The target is a MoaF-like domain-containing protein from Pseudomonadota, possibly just one domain of it. The site is a patch of β-strands and adjoining loops, with exposed aromatic side chains, several glycines and a scattering of acidic residues.

Target sequence: MNEISFPAVGHAYEVDFGGGNAFRIAFNSNTEMVFTRLVEPNKGSVETVRFTHKPIRDDVFLVYWQEADKTTVVHVEDFGKGEIYTNITGPDGSFYNGFSKLTQVS

The starting design is a helical minibinder of 73 residues: QSEMERLFDRAEREAGPYMEPQQRQVFRFYRRIFQRAAAKGEEPSPQMRRKALGYLAYLFREQREAERRERQQ

All structures and binding effects here are computed, and none is a laboratory measurement. Every mutation is in the binder, and each variant is compared with the baseline, the best design so far.

The first variant combines Phe29→Asp and Ile33→Thr in helix 2. Phe29 lies across target Ile88, Gly90, Ser94, Phe95 and Tyr96, while Ile33 meets target Asp92 and Ser94. The result is a large predicted loss, with no reliable placement of the binder. Small polar side chains probably cannot cover this largely hydrophobic patch.

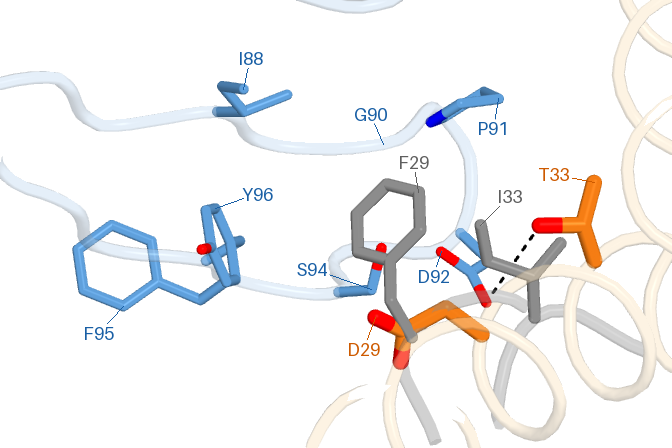
Phe29→Asp and Ile33→Thr near target Ile88, Asp92 and Tyr96, with old side chains gray, new ones orange and target residues blue. Dashes in these pictures mark polar contacts in a single prediction; some don't hold up in repeat predictions, and the text doesn't count them.

In helix 3, Tyr55→Ile and Tyr58→Thr replace two rings that touch target Gly19 and Pro41, with Tyr55 also hydrogen-bonding to the Gly19 backbone. This too brings a large predicted loss. The binding mode becomes uncertain, perhaps because short branched side chains cannot reach the target's loops.

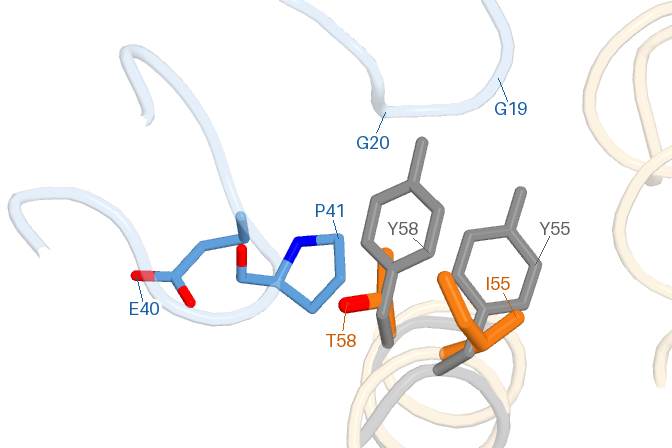
Tyr55→Ile and Tyr58→Thr, overlaid on the earlier pose, near target Gly19 and Pro41.

Next come Gln22→Asn and Gly54→Asp. Gln22 rests on target Gly18, and Gly54 only grazes target Pro41. A large predicted gain makes this the baseline. Asn22 keeps its contact, and Asp54 adds a hydrogen bond to target Asn42. That bond may outweigh some packing lost by binder Ile33 and Tyr58, though either mutation could be responsible.

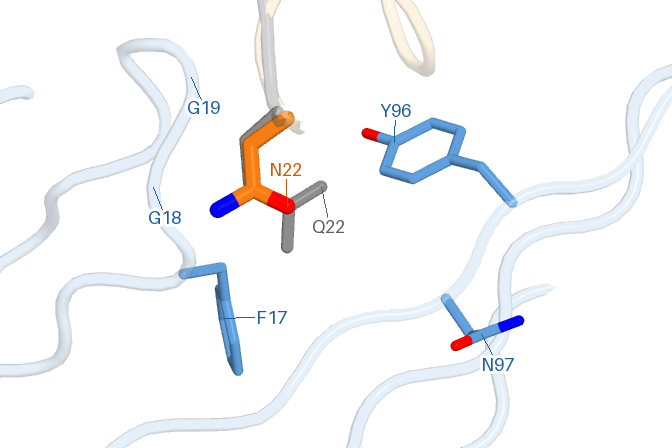
Gln22→Asn beside target Gly18 and Tyr96.

Gln23→Met and Val26→Leu change residues lying against target Gly19 and Tyr96, respectively. The pair gives a predicted gain and is carried forward. Both contacts persist, Leu26 also reaches target Asn21, and binder Lys51 picks up a salt bridge to target Glu47. The extra hydrophobic bulk plausibly fills the interface better.

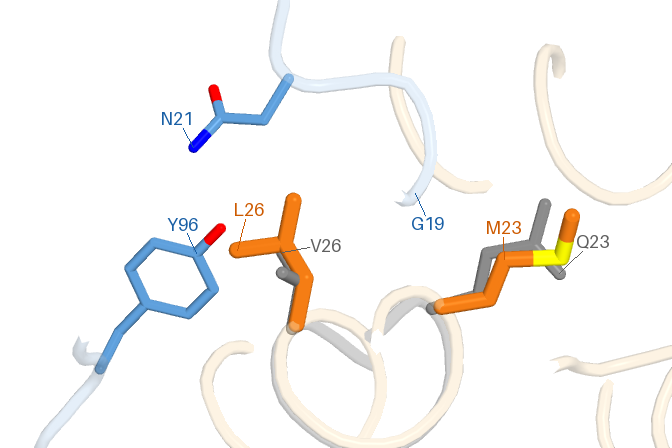
Gln23→Met and Val26→Leu with target Gly19, Asn21 and Tyr96.

Ile33→Arg is paired with Arg61→Asn. Ile33 sits against target Asp92 and Ser94, and Arg61 against target Glu40. The predicted loss is large, and no convincing complex emerges. Arginine might seem suited to a nearby aspartate, but it may fit poorly here, or the shorter Asn61 may give up a useful contact.

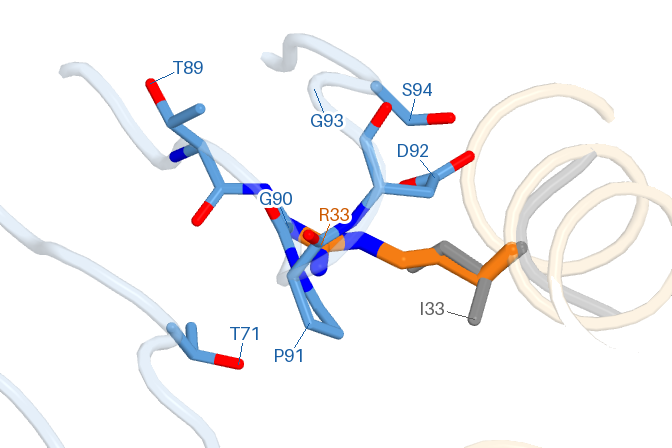
Ile33→Arg, overlaid on the earlier pose, near target Asp92 and Ser94.

Gln25→Lys and Phe29→Ile alter two residues that share target Tyr96, with Gln25 also hydrogen-bonding to the backbone of target Asn97. A large predicted loss follows. The binder adopts a different pose, with Lys25 bonding to the backbone of target Asp92 and Ile29 touching target Pro91 and Asp92. The original pair seems to help position helix 2.

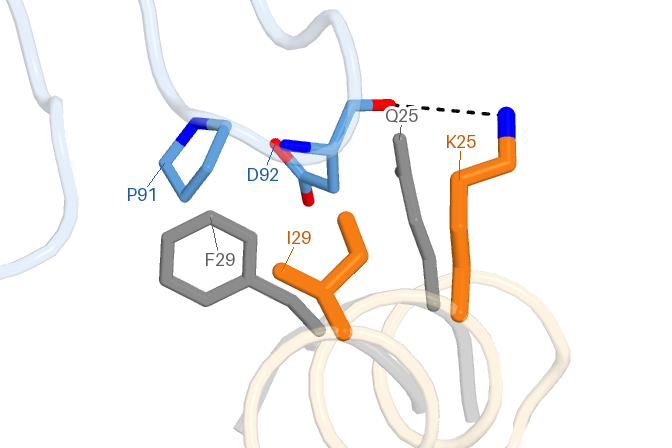
Gln25→Lys and Phe29→Ile near target Pro91 and Asp92, with the old binder overlaid on the new pose.

Another variant carries Met23→Thr and Met48→His. Met23 covers target Gly19, whereas Met48, in helix 3, just brushes target Asp69, Thr71 and Pro91. The outcome is a large predicted loss, without a dependable pose to explain it. Threonine's shorter reach and weaker helix preference are possible causes.

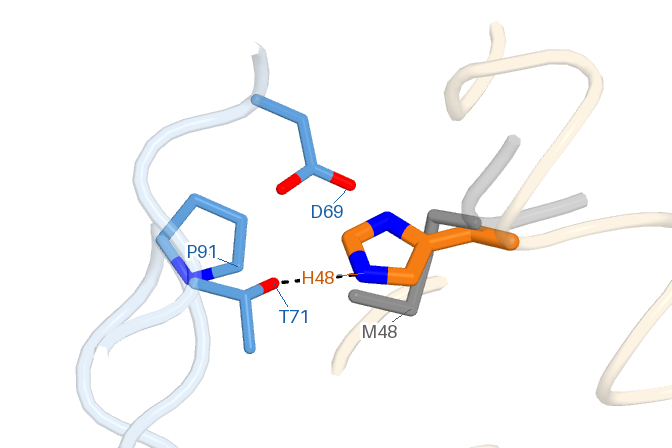
Met48→His near target Asp69, Thr71 and Pro91.

Arg36→Thr and Ala57→Ile change one residue in each contacting helix. Arg36 forms a salt bridge with target Asp92 and a hydrogen bond to target Ser94, while Ala57 touches target Pro41. Predicted binding is essentially unchanged, so the baseline stays. Thr36 hydrogen-bonds to Asp92, perhaps compensating for the salt bridge, and Ile57 still meets the proline.

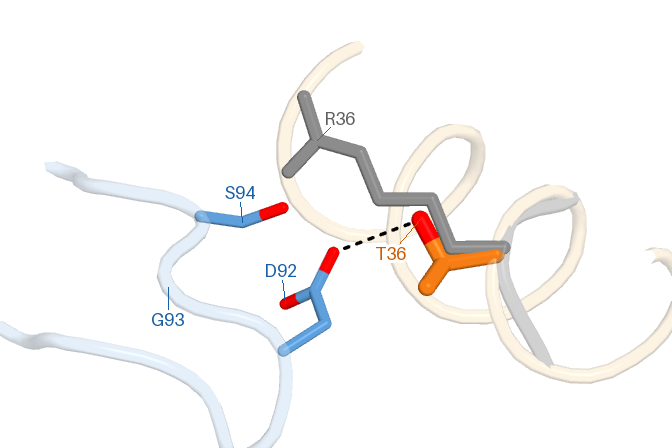
Arg36→Thr beside target Asp92 and Ser94.

With Met23→Leu and Gln25→Met, the contacts at stake are Met23's with target Gly19 and Gln25's with target Tyr96 and Asn97. The variant shows a large predicted loss. Both replacements only skim their partners, and methionine cannot supply glutamine's backbone hydrogen bond. A new salt bridge from binder Asp54 to target Arg37 apparently fails to compensate.

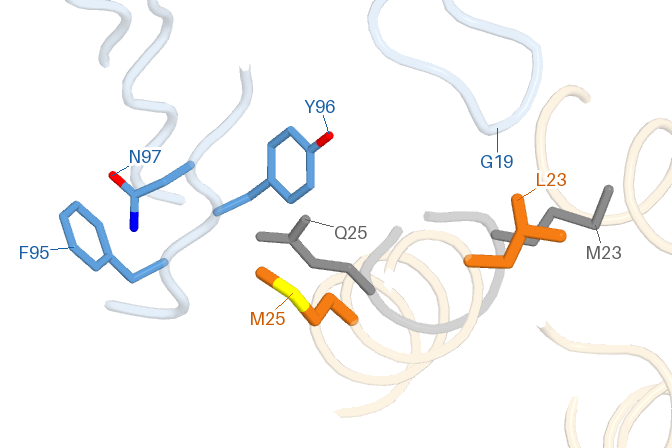
Met23→Leu and Gln25→Met with target Gly19, Tyr96 and Asn97.

Asn22→Gln and Asp54→Gly restore two starting residues. Asn22 contacts target Gly18, while Asp54 leans on target Pro41 and bonds to target Asn42. Reverting them produces a large predicted loss. Gln22 gains a hydrogen bond to target Tyr96, but Gly54 hardly reaches its loop, which fits the idea that Asp54 is a useful anchor.

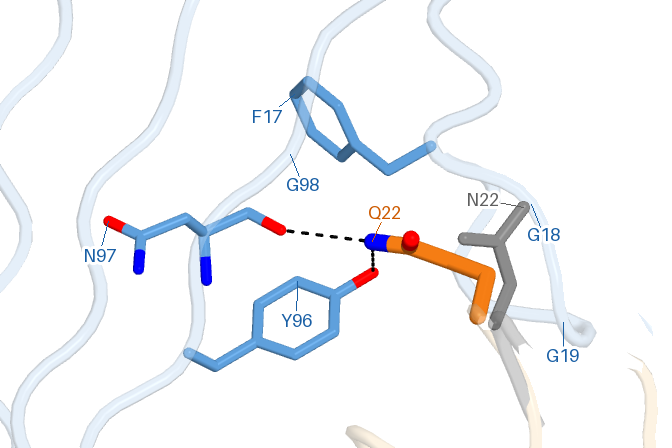
Asn22→Gln near target Gly18 and Tyr96.

Asn22→Gln then appears with Ile33→Val, lengthening the side chain on target Gly18 and trimming the one on target Asp92 and Ser94. Conservative as both look, the predicted loss is large. No trustworthy pose shows why, but binder Asp54 is still present, so position 22, position 33 or both seem sensitive to size.

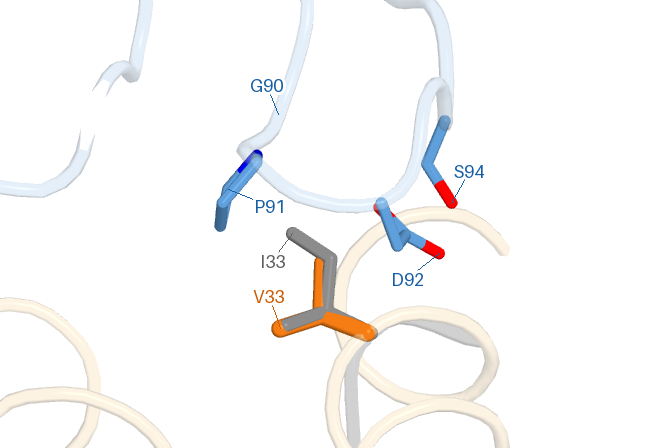
Ile33→Val, overlaid on the earlier pose, beside target Asp92 and Ser94.

Gln25→Tyr and Ala57→Phe put rings where Gln25 meets target Tyr96 and Asn97 and where Ala57 meets target Pro41. They give a large predicted loss and no well-defined complex. The rings may crowd the interface, and tyrosine is unlikely to reproduce glutamine's hydrogen bond.

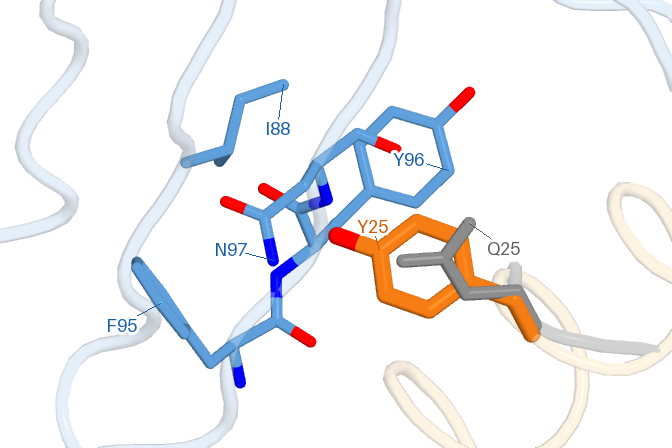
Gln25→Tyr, overlaid on the earlier pose, near target Tyr96 and Asn97.

Phe29→Arg comes with Lys51→Gln. Phe29 covers the patch around target Ile88 and Phe95, and Lys51 forms salt bridges with target Glu47 and Glu67. Here there is a large predicted loss, and the binder's placement is unresolved. Putting a charge on the hydrophobic patch and removing one from the acidic pair could both hurt.

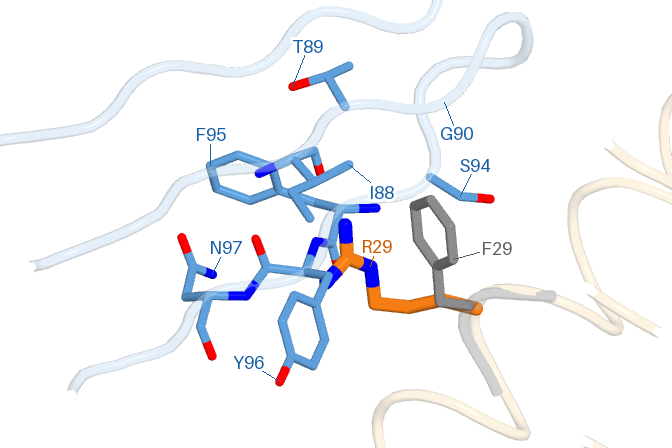
Phe29→Arg, overlaid on the earlier pose, near target Ile88, Phe95 and Tyr96.

Glu20→Asp and Asn22→Asp involve a loop residue with no steady target contact and the helix 2 residue on target Gly18. The result is a predicted gain, and this becomes the baseline. Asp20 lightly touches target Gly19, Asp22 stays on Gly18, and binder Tyr58 reaches target Val39. These small shifts explain little, though aspartates near the start of a helix may stabilize it.

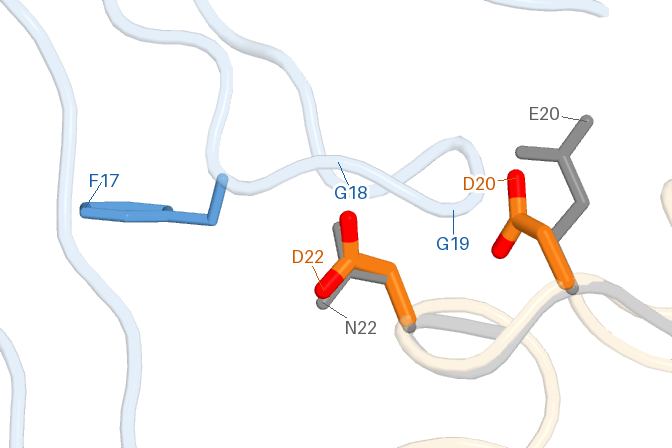
Glu20→Asp and Asn22→Asp beside target Phe17, Gly18 and Gly19.

Phe29→Met and Asp54→Asn replace the ring on the target's hydrophobic patch and the acid at target Pro41 and Asn42. Together they cause a large predicted loss. Asn54 retains the hydrogen bond, but Met29 makes only glancing contacts. The missing ring is the likelier cause, although losing the charge may also matter.

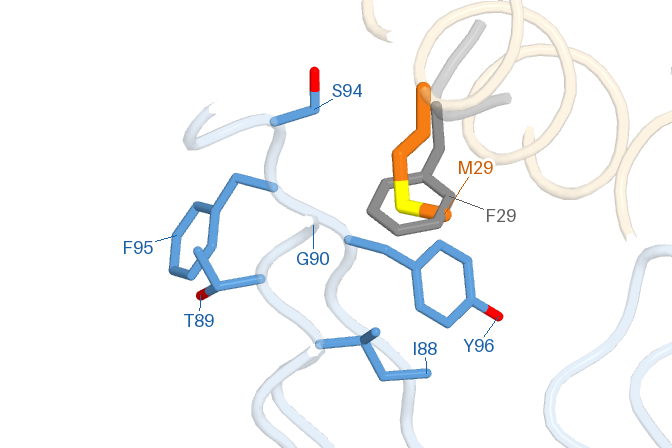
Phe29→Met near target Ile88, Phe95 and Tyr96.

Asp22→Thr and Arg36→Tyr change the residue on target Gly18 and the salt-bridge partner of target Asp92. The predicted loss is large. Both new residues touch the same partners, but the salt bridge is gone. Since the Thr36 variant managed without it, tyrosine's bulk or the removal of Asp22 seems a better explanation.

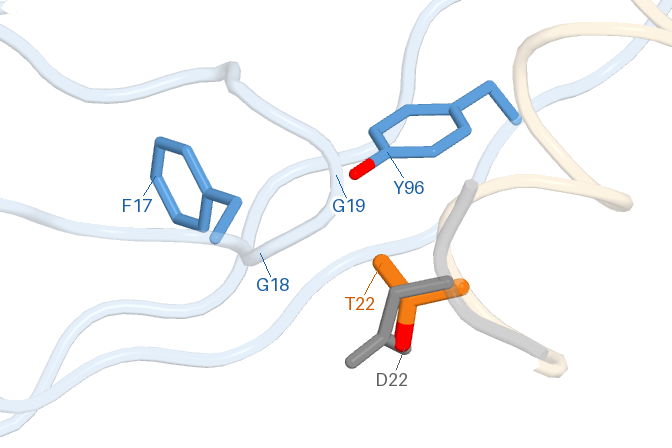
Asp22→Thr near target Gly18 and Tyr96.

The best design overall carries Glu20→Asp, Gln22→Asp, Gln23→Met, Val26→Leu and Gly54→Asp. It shows a large predicted gain over the start, with a confidently modelled interface.

Final sequence: QSEMERLFDRAEREAGPYMDPDMRQLFRFYRRIFQRAAAKGEEPSPQMRRKALDYLAYLFREQREAERRERQQ

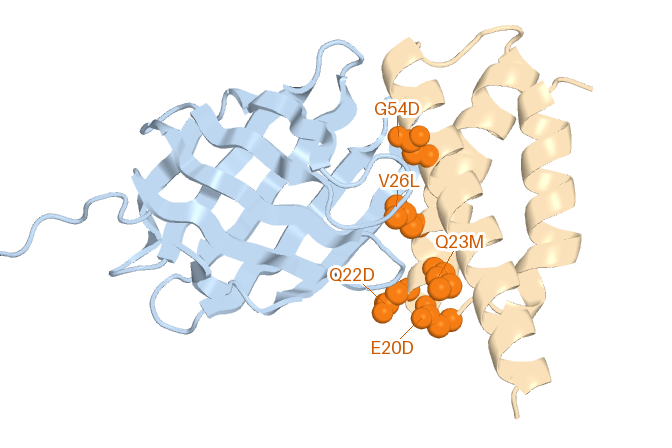
The final complex, with the target pale blue, the binder pale orange and side chains that differ from the start as orange spheres.

For this target, the predictions favor a helix 2 with Phe29 on the hydrophobic patch, Ile33 beside it and Gln25 bonding to the backbone of target Asn97. Nearby, they prefer hydrophobic Met23 and Leu26, together with short acidic residues at binder positions 20 and 22. Position 36 appears to suit a polar partner for target Asp92, either arginine or threonine.

On helix 3, the favored arrangement has Lys51 facing target Glu47 and Glu67, Asp54 bonding to target Asn42, and Tyr55 and Tyr58 bonding to the backbone of target Gly19 and Gly20. The predictions argue against replacing binder Phe29 or Gln25, shrinking both tyrosines, or assuming that a conservative swap is harmless. Because the mutations all come in pairs, each single-position preference remains an inference.